# Shaping an antibody Fv for a helical face of a transcriptional regulator

The surface covered by this antibody is a mostly helical face, where oily side chains sit among acidic and basic ones, with a loop at its edge. It belongs to a helix-turn-helix transcriptional regulator from Psychrosphaera, a member of a family that typically binds DNA. Every structure and every outcome below was computed by a model that scores predicted interfaces; nothing was measured.

Target sequence: MMLLINPDHLSKREKEVYSHIIQGRSQKEIADKLYICIRTVKFHCGNIYQKLKVKNKIDLIKQINLMEQSDIKQIRIAESGPKFR

Starting template, VH (HC) and VL (LC): VH: DVQLQESGPSLVKPSQTLSLTCSVTGDSVSSNIWSWIRKFPGNRLEYMGYVDRSLRTKYNPSLKSRISITRDTSKNQYYLDLNSVTTEDTATYYCANGNLVYWGQGTLVTVSA VL: DIVLTQSPATLSVTPGNSVSLSCRASQSVEDYLHWYQQKSHESPRLLIKYASELVSGIPSRFSGSGSGTDFTLSINSVETEDFGMYFCQQLKSLPLTFGGGTKLEIK

Folding the sequences together gives this model.
């Protein structure tokens, strides 16, 4: 399955919220840090999940972690691939 | 072919933020991992960190509270911000791709009062 | 962090002679080790990838060997354009780290 998370198309405010989500912050922590109410954070999270085609925070983090593992492998593979594995 | 070019100020005062731009040609900035590296006087190289395709970042622990790496796909650029600099941050700064095959030319940044 | 220790720190050589540069890792990096050359006022240039693979366009007098923790860069019949700094770099684990370098200078 090839899911590509591409956050570049998120709005400026959505990118701010997204950056806190991927750092592992709760909606309450995000609301406090951005000086907005938790209802507004929930609204942005919903839009983020819809635009990125993920179900929720858990799904988003899972997909980003899979991409990170693939990126690390590509760095090693892109240099002519592993000789031993 | 991928080409990278650093730009930004050559002189920054202590306590300020050092801000550099890497312009990327030959590849989309959203399609790869992009890194910053610096070389101190005395020829010591330090890997500073990267930003990946999902905008997740990994920073050298020595810098993690002061460093930010971001990107802008509309300009095909990525950026280094290093806060609260001291004279110990004087170095030549390089941008590079994630596997460190393609490097920019480097830009010397001096931190001095 | 994986520490890479390069020796010697400085190596003086008469052109035409051969040299070997050492890089030792604090833990195994398998063959995930690169060698770079950096001349004055230039960016680093990749010479050897994955311990022993010569990069296209690099002269065949350069070679690399080793695996695990002990690595060698060899230059057969050093030429005057070879002097400068040489760095090893590991890509086994993050953060990526560099050795302290060896300065190759013409005797």
């Amino acid at each position: 399955m090839m899911l590509l998370i591409n956050p570049d198309h998120l709005s400026k405010r959505e990118k701010e919220v997204y950056s806190h989500i991927i750092q592992g912050r709760s909606q309450k922590e995000i609301a406090d840090k951005l000086y907005i109410c938790i209802r507004t954070v929930k609204f942005h999270c919903g839009n983020i999940y819809q635009k990125l085609k993920v179900k929720n925070k858990i799904d988003l983090i899972k997909q980003i972690n899979l991409m990170e593992q693939s990126d690390i492998k590509q760095i090693r593979i892109a240099e002519s691939g592993p000789k031993f594995r | 072919d991928v080409q990278l070019q650093e730009s930004g100020p050559s002189l920054v005062k202590p306590s300020q933020t050092l801000s550099l731009t890497c312009s990327v040609t030959g590849d989309s900035v959203s399609s790869n991992i992009w890194s910053w590296i610096r070389k101190f006087p005395g020829n010591r190289l330090e890997y500073m960190g990267y930003v990946d395709r999902s905008l997740r970042t990994k920073y050298n622990p020595s810098l993690k509270s002061r460093i930010s790496i971001t990107r802008d796909t509309s300009k095909n650029q990525y950026y280094l911000d290093l806060n609260s600099v001291t004279t110990e941050d004087t170095a030549t700064y390089y941008c590079a791709n994630g596997n460190l095959v393609y490097w920019g030319q480097g830009t010397l940044v001096t931190v001095s009062a | 962090d994986i520490v890479l220790t390069q020796s010697p720190a400085t190596l003086s050589v008469t052109p035409g002679n051969s040299v070997s540069l050492s890089c030792r890792a604090s833990q195994s990096v398998e063959d995930y080790l690169h060698w770079y050359q950096q001349k004055s006022h230039e960016s680093p240039r990749l010479l050897i990838k994955y311990a022993s693979e010569l990069v296209s366009g690099i002269p065949s007098r350069f070679s690399g060997s080793g695996s695990g923790t002990d690595f060698t860069l060899s230059i057969n019949s050093v030429e005057t354009e070879d002097f400068g700094m040489y760095f090893c770099q590991q890509l086994k684990s993050l953060p990526l780290t560099f050795g302290g370098g060896t300065k190759l200078e013409i005797k």

Residues are numbered sequentially along each chain. In the starting model, HC R53 paired with target D71, HC R56 and K58 with target E68, and HC R71 with target D8. The light chain sat mainly around target R76. Each variant was compared with the best design so far, called the template.

## 1. LC Y32G, Y50V, L91Y and L94Y

These substitutions spanned all three light-chain CDRs. In the template, LC Y32 (CDR-L1), Y50 (CDR-L2) and L91 (CDR-L3) packed against target R76, Y50 also hydrogen-bonded to that residue's backbone, and L94 (CDR-L3) touched target I72. Together the changes were predicted to be harmless but no improvement, so the template stayed. Only Y91 kept a steady contact, again with R76. The lost contacts do not explain the neutral result.

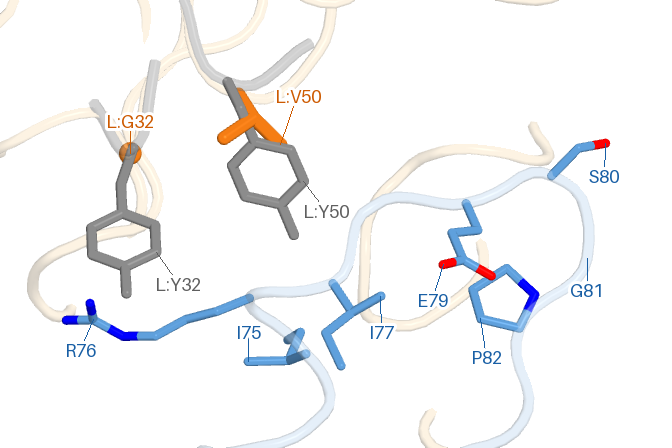
LC Y32G and Y50V near target R76 and I77, with the old side chains in gray, the new ones in orange and the target's residues in blue. Here and below, any dashes link polar atoms that lie close in one sampled model; the text counts only contacts that most of the models share.

## 2. HC D52F

HC D52, in CDR-H2, lay close to target D71, acid facing acid. Replacing it with phenylalanine was predicted to be helpful, and the variant became the new template. F52 packed on target E68, D71 and I72. The likely reason is that an aromatic ring suits the oily I72 and removes a negative charge from beside D71.

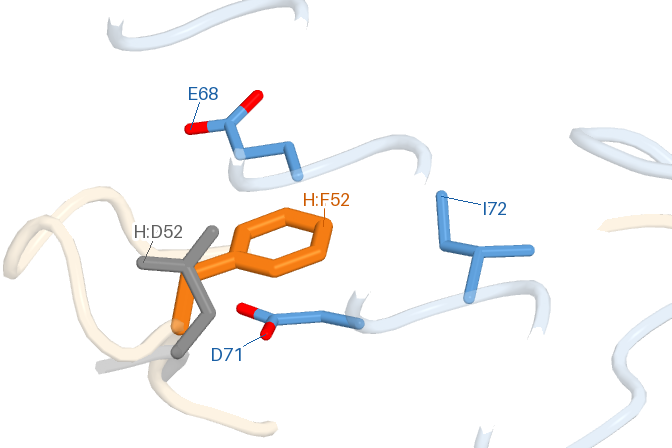
HC D52F beside target E68, D71 and I72.

## 3. LC Y32T

In the new template, LC Y32 of CDR-L1 packed on target A78. Threonine is smaller and has no ring. The substitution was predicted to be tolerated without gain, and the template was kept. T32 made no steady contact, while LC Y50 gained a hydrogen bond to the backbone of A78, which may have offset the loss.

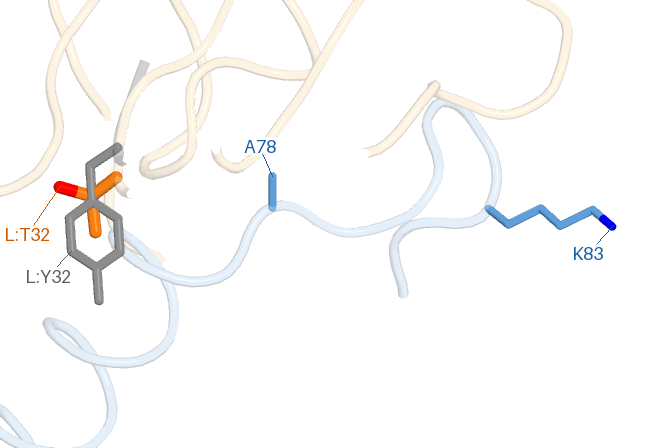
LC Y32T near target A78 and K83.

## 4. HC F52K, R56E and N99Y, with LC D31A

Two of these positions lay in CDR-H2: F52 packed on target E68, D71 and I72, and R56 formed a salt bridge with E68. HC N99 (CDR-H3) packed on target I75, and LC D31 (CDR-L1) paired with target K83. The combination was expected to be a far weaker binder, and it was dropped. K52 now paired with E68, but E56 placed a negative charge near that same acid, and A31 lost its partner. Like-charge repulsion at E68 probably contributed, though the four effects cannot be separated.

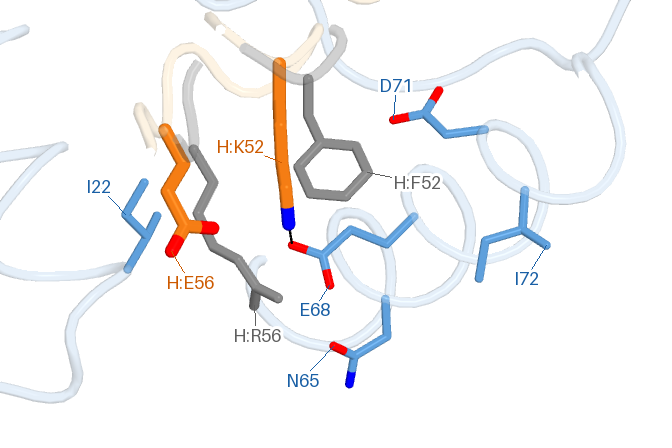
HC F52K and R56E around target E68, D71 and I72.

## 5. HC L55M

HC L55, also in CDR-H2, packed on target P7 and Y18. Methionine is similar in size and also nonpolar. The variant was predicted to be about as good as the template, which therefore remained in place. M55 kept P7 but lost Y18. Similar oily character is a plausible reason the change was tolerated.

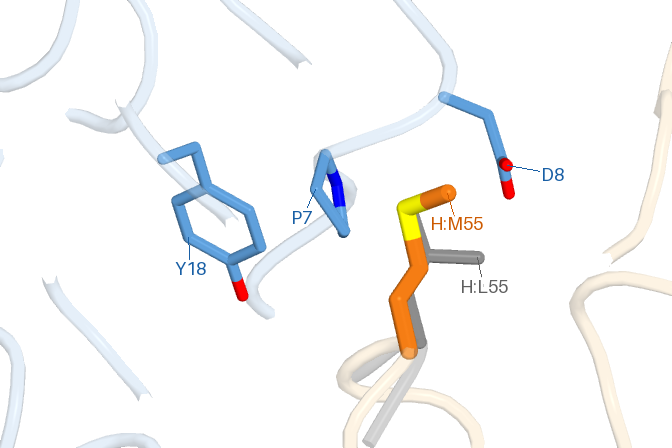
HC L55M near target P7, D8 and Y18.

## 6. HC S30N, with LC Y50E, L91S and L94F

HC S30 (CDR-H1) made only marginal contact with target D8. LC Y50 (CDR-L2) packed on target R76 and K83 and hydrogen-bonded to the backbone of R76. In CDR-L3, L91 shared a backbone hydrogen bond with target A78, while L94 grazed I77 and E79. As a set, the substitutions were predicted to be advantageous and were carried forward. N30 reached target N6, E50 packed on I77, and S91 hydrogen-bonded to the backbone of R76; F94 found no steady contact. New polar contacts may have helped, but no single change can claim the gain.

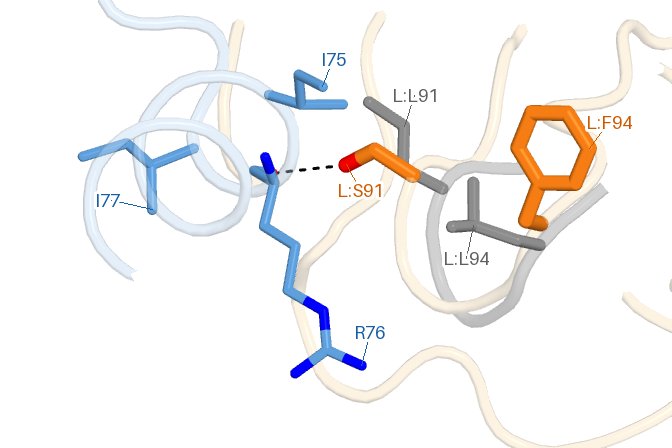
LC L91S and L94F near target I75, R76 and I77.

## 7. HC N99G

In this template, HC N99 of CDR-H3 packed on target A78, and its side chain hydrogen-bonded to the backbone of E79. Glycine removes that side chain altogether. The variant was nevertheless predicted to be a stronger binder, and it became the template. The backbone of G99 now hydrogen-bonded to target Q74, HC N32 also bonded to Q74, and HC N97 reached the backbone of S80. A likely reading is that the absence of a side chain let the loop settle more favorably.

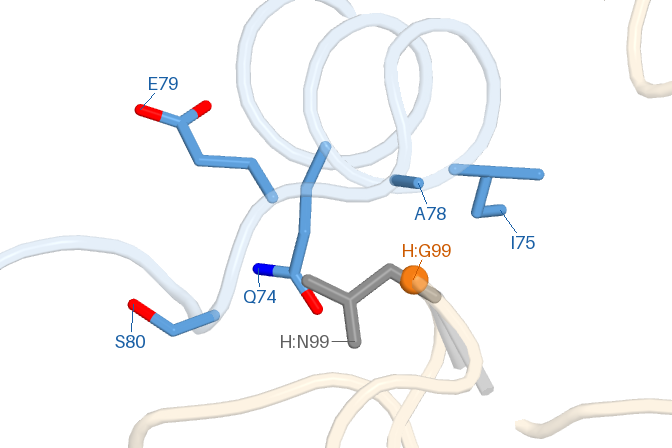
HC N99G near target Q74, A78, E79 and S80.

## 8. HC I33A and R53K

HC I33 (CDR-H1) packed on target D71, Q74 and I75. HC R53 (CDR-H2) formed a salt bridge with D71 and hydrogen-bonded to the backbone of M67. This pair of substitutions was predicted to be helpful, and both were kept. A33 retained only D71, whereas K53 preserved the salt bridge and the M67 bond and added a hydrogen bond to target S70. Lysine's retained positive charge suits D71, but the pair does not show which change brought the benefit.

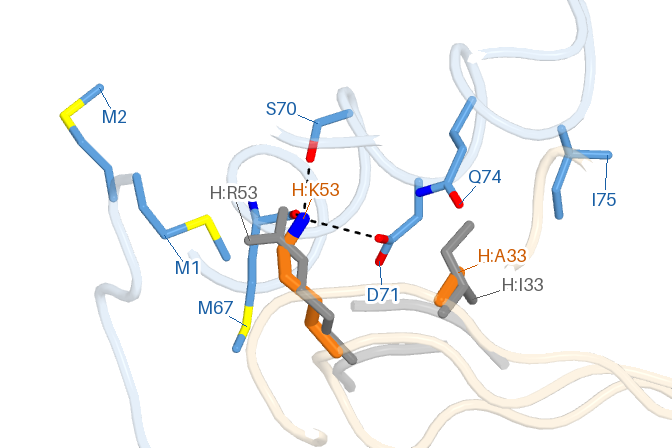
HC I33A and R53K near target M67, S70, D71 and I75.

## 9. HC A33Y, F52K and G99Q, with LC E50V

HC A33 packed on target D71, and F52 on E68, D71, I72 and I75. The backbone of HC G99 hydrogen-bonded to target Q74, and LC E50 packed on I77. Combined, the four substitutions were predicted to be severely damaging, and the template was unchanged. K52 gained a salt bridge with E68 but gave up D71, I72 and I75; Y33 and Q99 made only glancing contacts, and V50 none. Losing the aromatic ring beside the isoleucines may have mattered, but the blame cannot be divided.

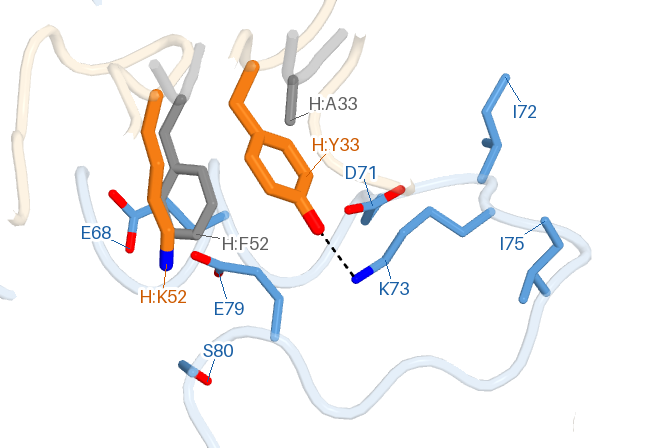
HC A33Y and F52K near target E68, D71, I72 and I75.

## 10. HC S54E

HC S54, in CDR-H2, made a backbone hydrogen bond to target Y18, packed on I64 and E68, and hydrogen-bonded to E68. Glutamate is larger and negatively charged. This single substitution was predicted to be strongly harmful and was rejected. The model did not settle on a reliable arrangement, so new contacts cannot be read. A second acid beside E68 is the probable difficulty.

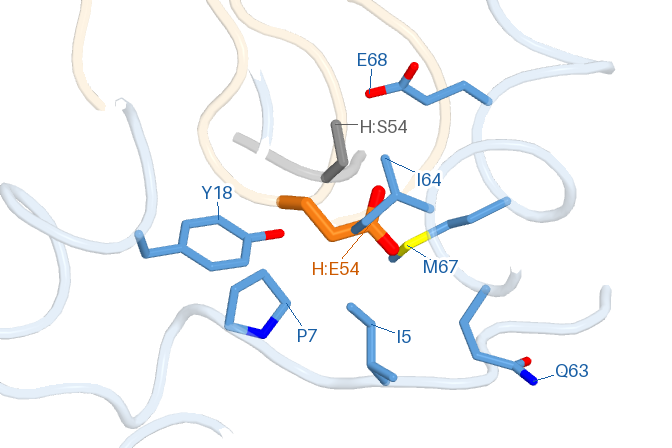
HC S54E laid onto the earlier design's pose, near target Y18, I64, M67 and E68.

## 11. HC Y102K and LC Y32V

HC Y102 (CDR-H3) packed on target S80, and LC Y32 (CDR-L1) on R76 and I77. The double variant was predicted to be neutral, so neither change was adopted. K102 lost its contact and V32 kept only R76, while LC E30 gained a salt bridge with R76. That new charge pair may have compensated.

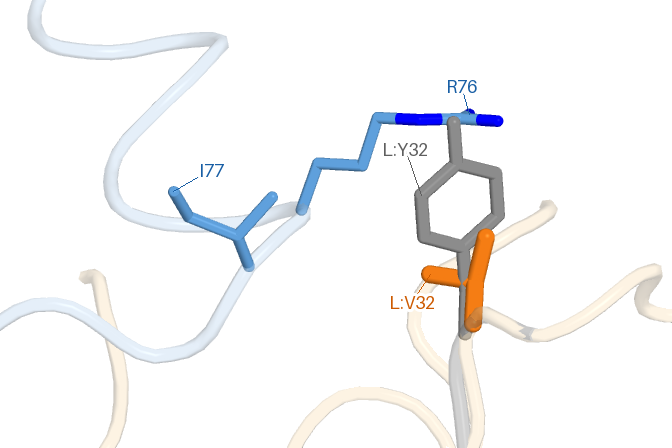
LC Y32V near target R76 and I77.

## 12. LC E50Y

LC E50 of CDR-L2 packed on target I77. Tyrosine exchanges its charge for an aromatic ring. The substitution was predicted to be harmless, with no advantage, and E50 was retained. Y50 still packed on I77, although LC K49 lost its hydrogen bonds to the backbones of I77 and A78. The shared I77 contact may explain part of the tolerance.

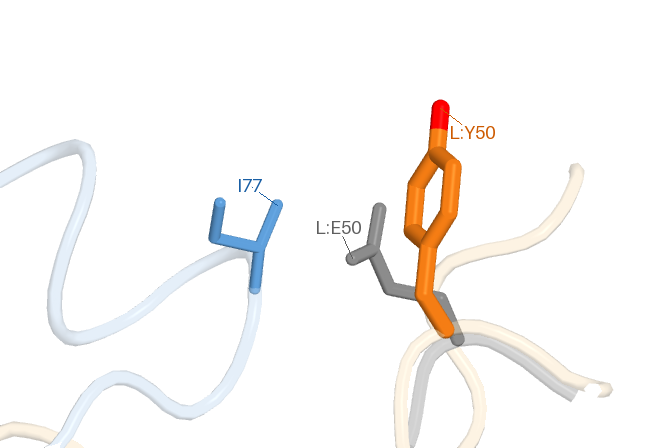
LC E50Y against target I77.

## 13. HC F52Y

HC F52 packed on target E68, D71, I72 and I75. Tyrosine keeps the ring and adds a hydroxyl. The variant was predicted to be equivalent to the template, which was left as it was. Y52 packed on the same four residues, suggesting that the ring matters more here than the hydroxyl.

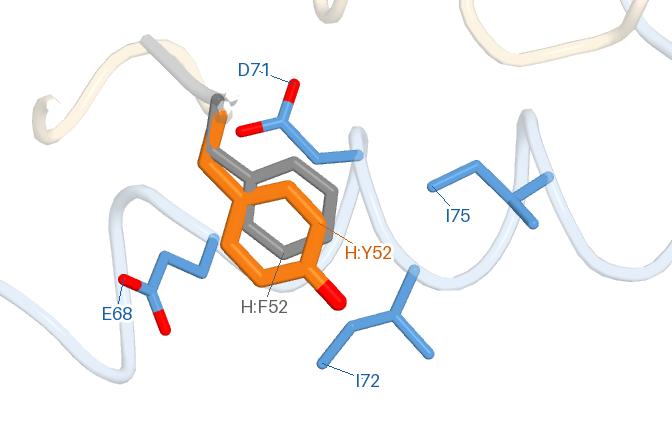
HC F52Y against target E68, D71, I72 and I75.

## 14. HC L55F, G99N and V101I, with LC Y32F

HC L55 packed on target P7 and K15, the backbone of G99 bonded to Q74, V101 (CDR-H3) packed on A78, E79 and S80, and LC Y32 touched R76 and I77. This combination was expected to be a much weaker binder and was set aside. F55 packed on P7 and Y18, and F32 on A78, but N99 only grazed Q74 and I75, and I101 lost steady contact. HC K53 also lost its bonds to M67 and S70. The shifted pose hides which substitution was responsible.

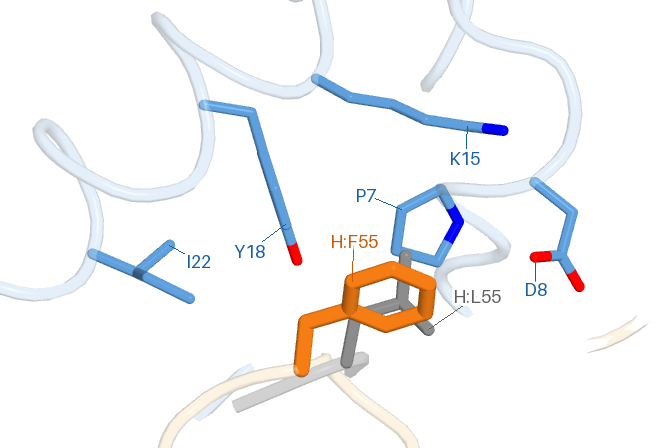
HC L55F near target P7, K15 and Y18.

## 15. HC G99L, V101N and Y102T, with LC K49R

Three substitutions fell in CDR-H3, where G99 bonded to target Q74 through its backbone, V101 packed on A78, E79 and S80, and Y102 packed on S80. The fourth replaced LC K49, a framework residue whose side chain hydrogen-bonded to the backbones of I77 and A78. Together they were predicted to be highly damaging, and the template stood. L99 packed on Q74 and R76, N101 and T102 made no steady contact, and R49 sat near R76, positive beside positive. Lost packing and that repulsion are both plausible contributors.

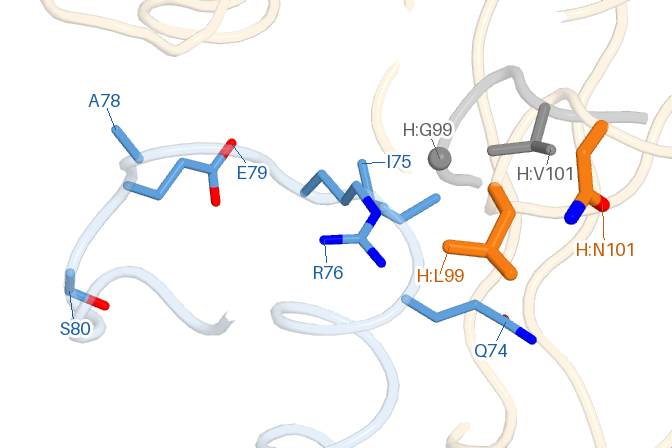
HC G99L and V101N near target Q74, R76, A78, E79 and S80.

## 16. HC K53P

HC K53 of CDR-H2 held target D71 through a salt bridge and a backbone hydrogen bond, and its side chain bonded to S70 and the backbone of M67. Proline has no charge to offer. The substitution was predicted to be harmful, and K53 was kept. P53 still packed on D71 but lost the other interactions; losing the positive charge beside an acid is the likely cause.

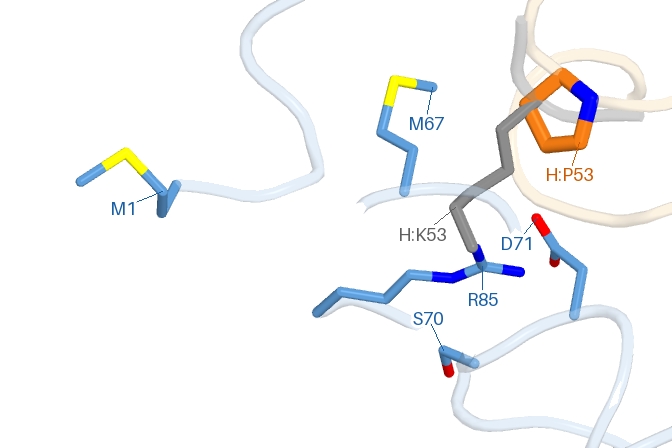
HC K53P near target M67, S70 and D71.

## The final design and what this target wants

The best design was the template set by HC I33A and R53K, predicted to be a far stronger binder than the start. It also carried HC S30N, D52F and N99G, and LC Y50E, L91S and L94F.

Final design, VH and VL: VH: DVQLQESGPSLVKPSQTLSLTCSVTGDSVNSNAWSWIRKFPGNRLEYMGYVFKSLRTKYNPSLKSRISITRDTSKNQYYLDLNSVTTEDTATYYCANGGLVYWGQGTLVTVSA VL: DIVLTQSPATLSVTPGNSVSLSCRASQSVEDYLHWYQQKSHESPRLLIKEASELVSGIPSRFSGSGSGTDFTLSINSVETEDFGMYFCQQSKSFPLTFGGGTKLEIK

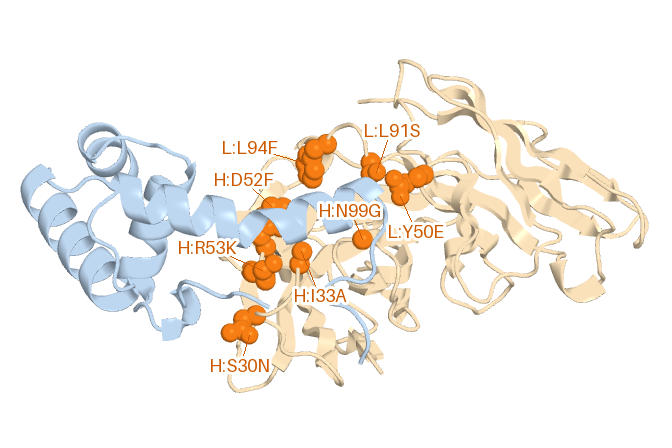
The whole final complex, with the target in pale blue, the binder in pale orange and the side chains that differ from the start as orange spheres.

The predictions favor a CDR-H2 that matches the target's mix of oil and acid. HC 52 suits an aromatic residue against target I72 and I75: phenylalanine helped and tyrosine matched it, while lysine appeared only in losing combinations. HC 53 wants a positive charge for D71, as arginine or lysine; proline was worse. HC 54 is best kept small and uncharged beside E68, since glutamate was strongly harmful. HC 55 accepted leucine or methionine. Arginine at HC 56 pairs with E68, and glutamate there is best avoided, though it was tested only in a group.

In CDR-H3, glycine at HC 99 improved on asparagine, and the larger residues tried later came only in losing sets. HC V101 packs on A78, E79 and S80, and both of its replacements lost that contact, again in groups. The light chain was more forgiving: LC 32 tolerated threonine, and LC 50 accepted glutamate or tyrosine over I77. Near R76, serine at LC 91 offers a polar contact, though its own contribution was never isolated. Overall, the predictions favor avoiding new acids near E68 and D71, and treating added positive charge near R76 with caution.